Student: The target is a response regulator from an unclassified Fulvivirgaceae bacterium: MMKSILLIDDEDINLFILQNLLRLSKIDADIVFFNTSQKGINYLEDLIAKGAEFPDLILLDIEMPVMNGWDFLEVYKKFQKSYTYGSKVIIFTTSIVEQDMAKAKSYEEVEDFVNKPMTIELLKSIQQEHFVN

The starting nanobody is: QVQLQESGGGSVQAGGSLKLSCAASGRTFSDDGMGWFRQAPGQDREFVATILSSGLTLYADSVKGRFTISRDNAKNTGYLQMNSLKPEDTAVYYCAAFEGGYSTSGRAVDYWGQGTQVTVSS

The predicted pose of the binder on its target:
């Protein structure tokens, strides 16, 4: 069961949407949200330092200022060499550019590429496809 | 040194109202989120409400429609207006501030206040 979600997205409205959809779907998951990739990275570094588990799901937008989602993934790759895996990473974005979809596939760390907006159907699909034991 | 100081707590009968304030010092919070959590005896600290730097507000289902969060950036102060109070609202209320983060469990909170007691009697 999906119990923890890290959302990295520069638009706060996506936090609001996700929180409401979790409630409506009756998925009992906690959300940790950051509006910059750097704060998301800092959070993961802190978990490593404390020996704590990573979130079950990382929802990552690619279109963010300063440090975009691709920059996040380059840093995230380095964590995977030295830390026990626990997160499924899903790119969650408004991008419909075919080059972005192809680039997402080049990252072994990325489980899926999905388009905004989040829906009840998509959220339940993610839980069923990736988090059913 | 960043400090958050809650005020406005107290005792009230069911159906009554209270307004909590959270005065912040040591940094300007106009670009940060501010929020409220609460903890009843023997329970975990739970999310109540937040107002993000964008002005977006989020509420727990248990308080939606009864509580209103707001902020005054000029005074570096957040507020929680609590109406139609119920005995189950009895808790210590904690102000929280976060630098572009949020968490329903409080994990993304950068600064916590000391807490103020709210007691609602039937």
């Amino acid at each position: 069961m999906m119990k923890s979600i890290l959302l990295i997205d520069d638009e706060d409205i996506n936090l609001f949407i996700l929180q409401n959809l979790l409630r409506l779907s009756k998925i009992d998951a906690d959300i940790v949200f950051f509006n910059t990739s750097q704060k998301g990275i800092n959070y993961l570094e802190d978990l490593i330092a404390k020996g704590a588990e990573f979130p079950d799901l990382i929802l990552l937008d690619i279109e963010m200022p300063v440090m975009n989602g691709w920059d996040f993934l380059e840093v995230y790759k380095k964590f995977q060499k030295s830390y026990t895996y626990g997160s499924k990473v899903i790119i969650f974005t408004t991008s419909i550019v075919e080059q972005d979809m192809a680039k997402a596939k080049s990252y072994e760390e990325v489980e899926d590429f999905v388009n905004k907006p989040m829906t009840i159907e998509l959220l339940k699909s993610i839980q069923q496809e990736h988090f059913v034991n | 040194q960043v400090q958050l100081q809650e005020s406005g707590g107290g005792s009230v009968q069911a159906g009554g109202s209270l307004k909590l304030s959270c005065a912040a010092s040591g940094r300007t919070f106009s670009d940060d989120g501010m929020g409220w959590f609460r903890q009843a005896p023997g329970q975990d600290r739970e999310f109540v409400a937040t107002i993000l730097s964008s002005g977006l507000t989020l509420y727990a289902d248990s308080v939606k429609g009864r509580f209103t969060i707001s902020r005054d950036n000029a005074k570096n102060t957040g507020y929680l207006q609590m109406n139609s109070l119920k005995p189950e609202d009895t808790a210590v209320y904690y102000c929280a501030a976060f630098e572009g983060g949020y968490s329903t469990s409080g994990r993304a909170v950068d600064y916590w206040g000391q807490g103020t007691q709210v007691t609602v009697s039937s």

Numbering each chain sequentially, where do they meet?

Tutor: The binder's CDR2 covers the target's Asp12, Ile13, Leu15 and Phe16, on a helix. CDR3 follows the target strand from Asp30 to Phe34 and reaches its Lys39. These structures and binding effects, however plausible, are only computed predictions.

Student: Does T57S with L58Y and G101S favour or disfavour binding?

Tutor: It is predicted to disfavour binding. Binder Leu58 sits against target Leu15 and Phe16, where tyrosine may be too bulky, while the other two positions only graze the target. The mutant has no reliable pose, so its new contacts are unknown.

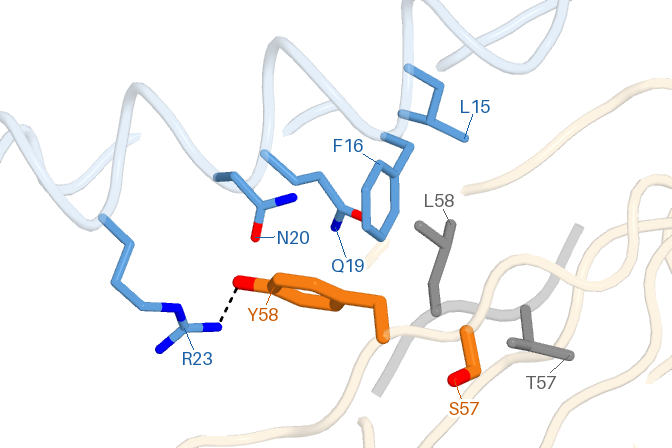
L58Y and T57S near target Leu15 and Phe16, with old side chains gray, new ones orange and target residues blue. These views use one predicted model apiece and draw its polar contacts as dashes; some don't hold up in repeat predictions, and the text doesn't count them.

Student: Do G100Y, Y102R and S103L damage the interface?

Tutor: Yes, predicted binding suffers badly, with no dependable pose. Binder Tyr102 lies against target Leu15, Gln19 and Phe33, and hydrogen-bonds to that glutamine. Arginine would bring charge onto a largely greasy patch.

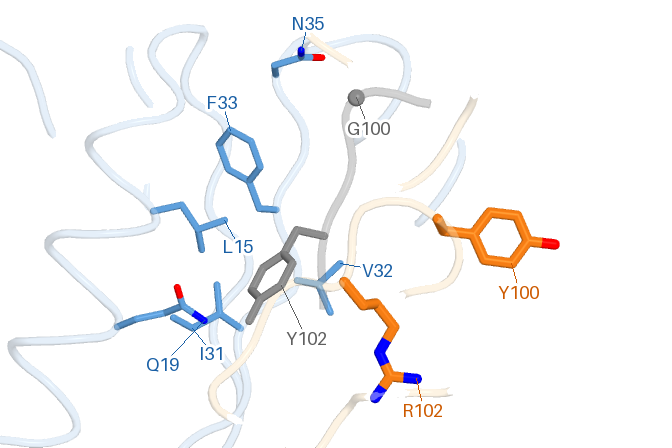
Y102R and G100Y near target Leu15, Phe33 and Asn35.

Student: Is the L52G, T104Y, D110K mutant stronger or weaker than the current lead?

Tutor: Much weaker, as modelled, and its placement is uncertain. The swaps remove the side chains that touch target Asp12, hydrogen-bond to Asp30 and form a salt bridge with Lys39. Binder Lys110 could repel that lysine.

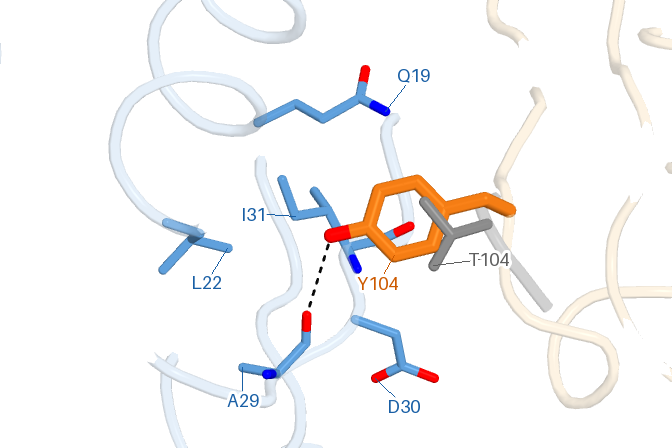
T104Y near target Asp30 and Ile31.

Student: Can S54N, G101I and Y102K be regarded as beneficial?

Tutor: No, they are predicted to be very detrimental. Binder Ser54 hydrogen-bonds to target Asp12, which asparagine might not reproduce, and lysine lacks Tyr102's flat packing surface. No clear pose emerges to check either idea.

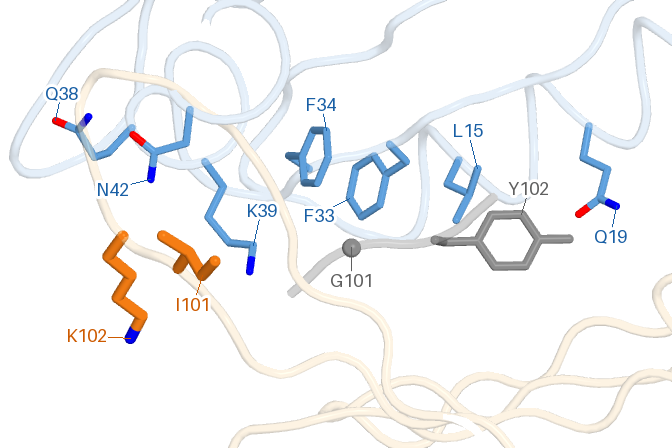
Y102K and G101I, laid onto the earlier pose, near target Leu15 and Phe33.

Student: True or false: L56W, Y102L and S103I would outperform the current lead.

Tutor: False, the mutant is expected to fall far short and cannot be placed confidently. Binder Leu56 nestles against target Asp12, Ile13 and Phe16, perhaps leaving little room for tryptophan. Leucine at 102 stays hydrophobic but has no hydroxyl for target Gln19.

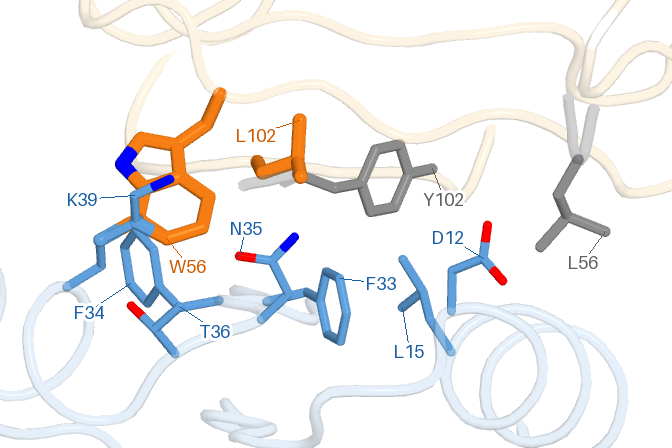
Y102L and L56W near target Asp12, Leu15 and Phe33.

Student: What do L58H, G100Y and G101Q do to the strength of the complex?

Tutor: They greatly weaken the modelled complex, leaving its pose unresolved. Binder Gly100 makes a backbone hydrogen bond with target Asn35. Glycines allow close approach and unusual backbone angles, so replacing two may distort CDR3.

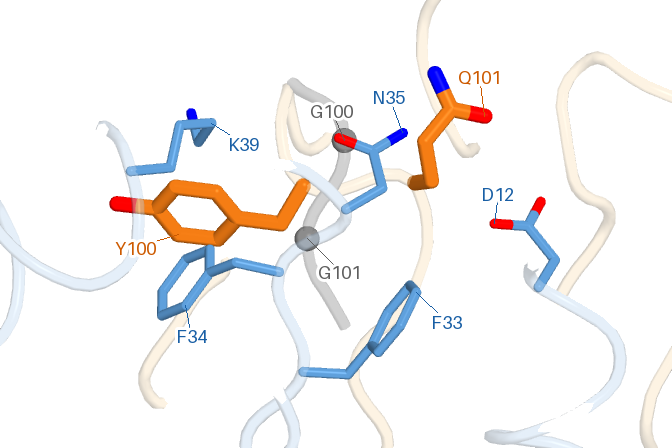
G100Y and G101Q, laid onto the earlier pose, near target Phe34 and Asn35.

Student: Do L58N, G100N and S103Y favour binding?

Tutor: They strongly disfavour predicted binding, and no trustworthy pose remains. Polar asparagine seems a poor partner for target Leu15 and Phe16, and tyrosine may not fit where binder Ser103 meets target Val32.

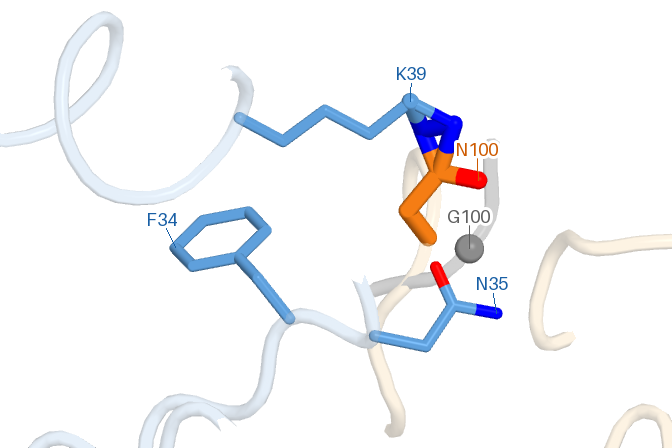
G100N near target Phe34, Asn35 and Lys39.

Student: Do G100Y, Y102I and S103I harm the interface?

Tutor: Yes, predicted binding suffers, again without a firm pose. Binder residues 100 and 102 bond to the target's backbone at Asn35 and Phe33. New side chains could disturb that alignment even though the backbone groups remain.

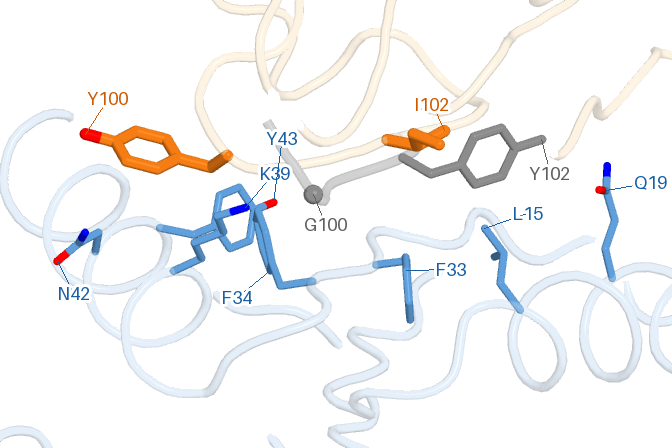
Y102I and G100Y near target Leu15, Phe33 and Phe34.

Student: Is the L58A, Y102R, S103H mutant stronger or weaker?

Tutor: Far weaker in the prediction, with its position unsettled. Binder Leu58 and Tyr102 both cover target Leu15, so shrinking one and charging the other plausibly undermines that patch from two sides.

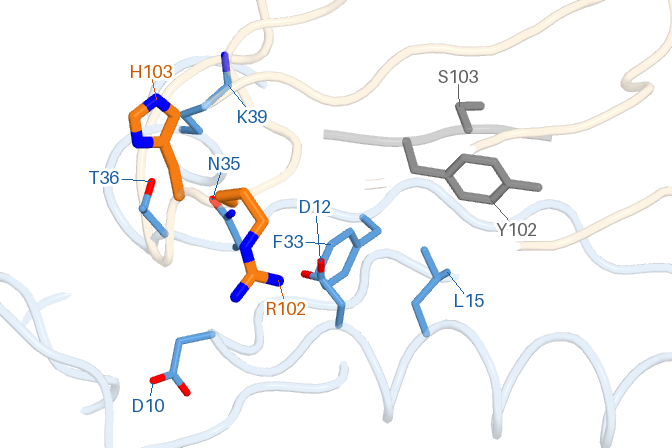
Y102R and S103H, laid onto the earlier pose, near target Leu15 and Phe33.

Student: Are S54R, L56Y and G100S beneficial?

Tutor: No, the computed effect is detrimental, and the pose is doubtful. Arginine could in principle pair with target Asp12, but it is much longer than the serine bonding there. The other swaps add bulk beside target Phe16 and Asn35.

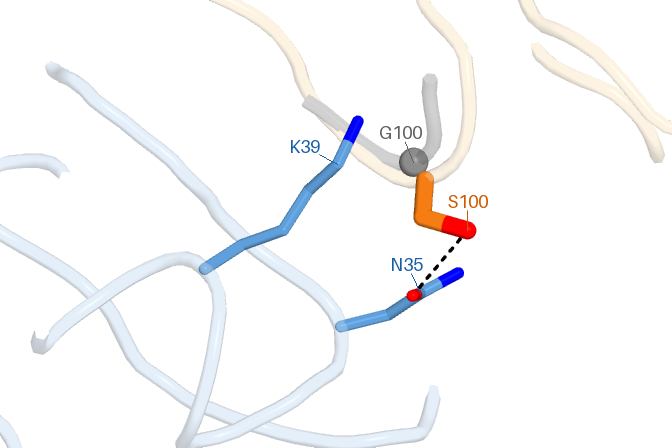
G100S near target Asn35 and Lys39.

Student: True or false: T104S, R107S and V109A would beat the current lead.

Tutor: True, by prediction, and this mutant becomes the current lead. Binder Ser104 keeps threonine's hydrogen bonds to target Asp30 and the Ile31 backbone, and adds another to that backbone. Ser107 only brushes target Val32, where arginine packs, and position 109 has no steady contact either way. Smaller side chains may let the loop settle, but no swap is tested alone.

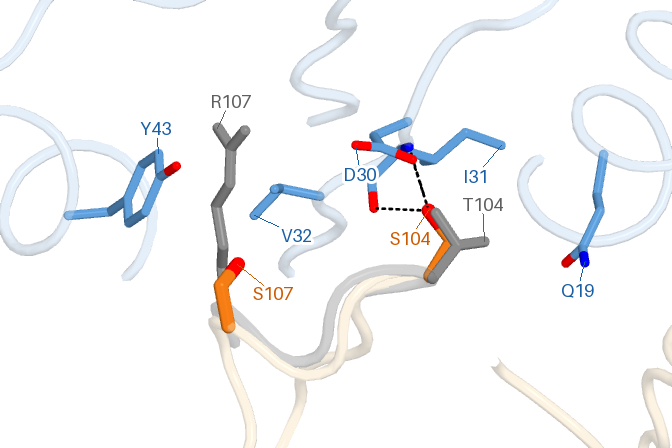
T104S and R107S near target Asp30, Ile31 and Val32.

Student: What do E99N, G100R and S104T do to the complex?

Tutor: They sharply weaken it in the model. Binder residue 99 loses its backbone hydrogen bond to target Lys39. Arg100 gains a salt bridge with target Asp46 but drops the Asn35 bond, and Thr104 no longer bonds to target Asp30. Binder Leu56 and Ala108 also lose their packing on target Ile13 and Phe34. One new charge pair apparently cannot repay all that.

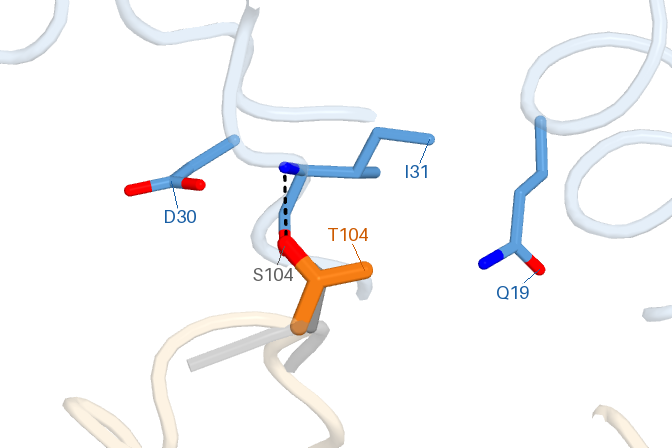
S104T near target Gln19, Asp30 and Ile31.

Student: Do L52D, Y102F and S105P favour or disfavour binding?

Tutor: They are predicted to disfavour it heavily, with no convincing pose. In the current lead, binder Leu52 touches target Asp12 and Leu15, so aspartate would put like charges together. Proline also constrains CDR3, so the missing hydroxyl at 102 cannot be singled out.

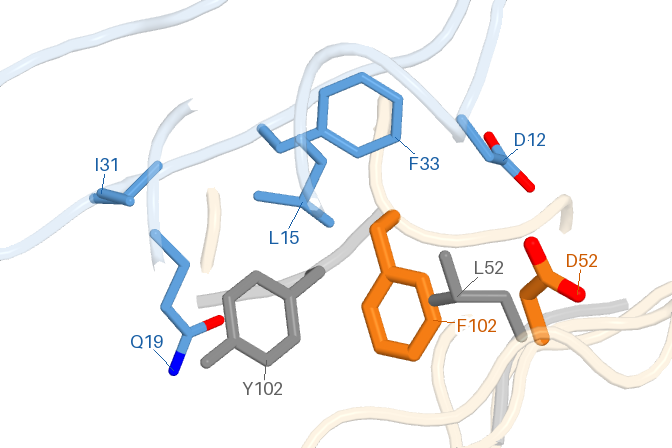
Y102F and L52D, laid onto the earlier pose, near target Asp12, Leu15 and Phe33.

Student: Do L52F, S103R and S107Y damage the interface?

Tutor: Yes, predicted binding drops steeply and the pose is unreliable. All three add bulk, the first beside target Asp12 and Leu15 and the others beside Val32, so crowding is a reasonable guess.

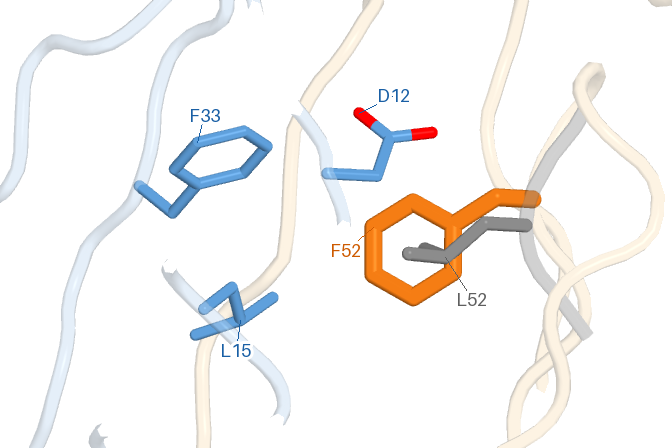
L52F near target Asp12, Leu15 and Phe33.

Student: Is the F98W, S104T, A109V mutant stronger or weaker?

Tutor: Much weaker, as computed. Binder Thr104 keeps serine's hydrogen bonds, and positions 98 and 109 make no steady contact before or after. Binder Ser105 gains packing on target Asp30, while the contacts of binder Leu56 with target Ile13 and binder Ala108 with target Phe34 disappear. These changes do not readily explain so large a fall.

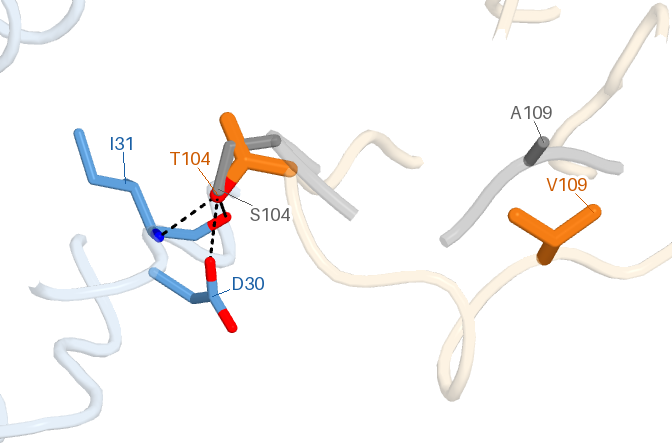
S104T and A109V, with target Asp30 and Ile31.

Student: Can D31T, F98I and S105T be considered beneficial?

Tutor: Yes, they are predicted to help, and the current lead now carries them. Binder Thr105 rests on target Asp30, which serine only grazes, perhaps thanks to its extra methyl group. Ile98 lightly touches target Phe34, and binder position 31 still has no steady contact. Binder Glu99 gains packing on target Lys39, and Ala108 on target Val32 and Tyr43. Binder Leu52, Leu56 and Asp61 lose packing on target Leu15, Ile13 and Arg23 respectively, so the CDR3 gains seem to outweigh those losses.

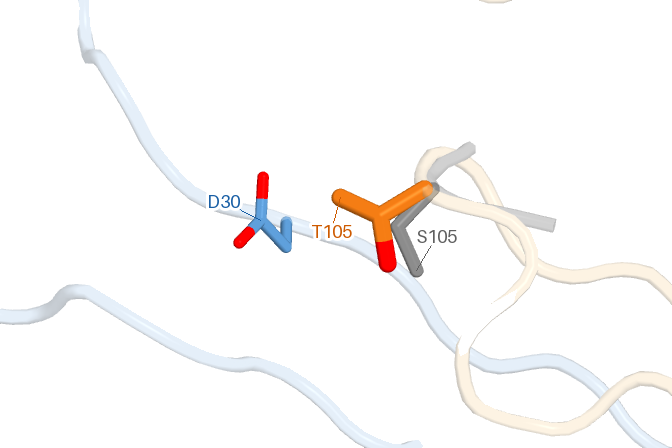
S105T beside target Asp30.

Student: True or false: L58F, G101D and Y102V would outperform the current lead.

Tutor: False, the mutant is expected to do far worse and has no secure pose. Valine is probably too short to replace binder Tyr102 across target Leu15, Ile31 and Phe33. Asp101 would bring charge near target Phe33 and Phe34, and Phe58 would change the fit against target Phe16.

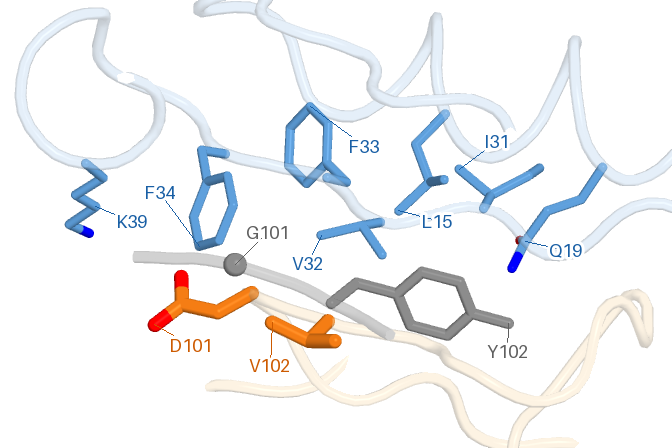
Y102V and G101D near target Leu15, Ile31 and Phe33.

Student: Which design comes out best overall?

Tutor: The one carrying D31T, F98I, T104S, S105T, R107S and V109A. Its predicted binding is far better than the starting design's, with moderate confidence in the interface: QVQLQESGGGSVQAGGSLKLSCAASGRTFSTDGMGWFRQAPGQDREFVATILSSGLTLYADSVKGRFTISRDNAKNTGYLQMNSLKPEDTAVYYCAAIEGGYSSTGSAADYWGQGTQVTVSS

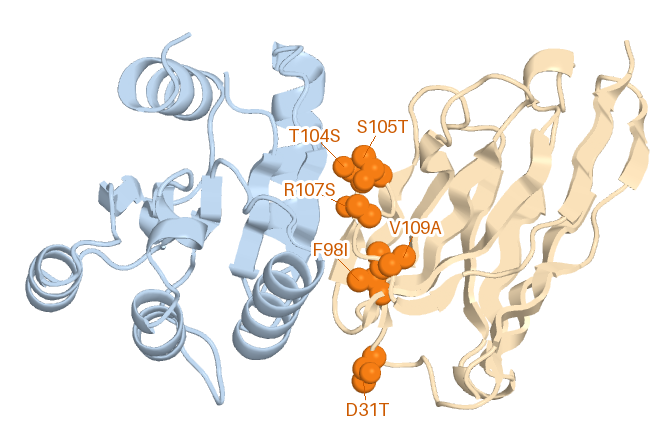
The final complex, with the target pale blue, the binder pale orange and side chains differing from the start as orange spheres.

Student: So what does this target want from a binder?

Tutor: The predictions favour Tyr102 and Leu58 over the hydrophobic patch around target Leu15, with the tyrosine bonding to target Gln19. They favour keeping Leu52, Ser54 and Leu56 around target Asp12, and acidic residues at 61 and 99 for target Arg23 and Lys39.

Along the target's strand, they favour backbone hydrogen bonds from binder residues 100, 102 and 104, with glycines at 100 and 101 and small side chains nearby: Ser103, Ser104, Thr105, Ser107 and Ala108. They disfavour bulk in this stretch, replacing Tyr102 or Leu58, and placing like charges beside target Asp12 or Lys39. Every mutant combines swaps, so each single-position preference remains an inference.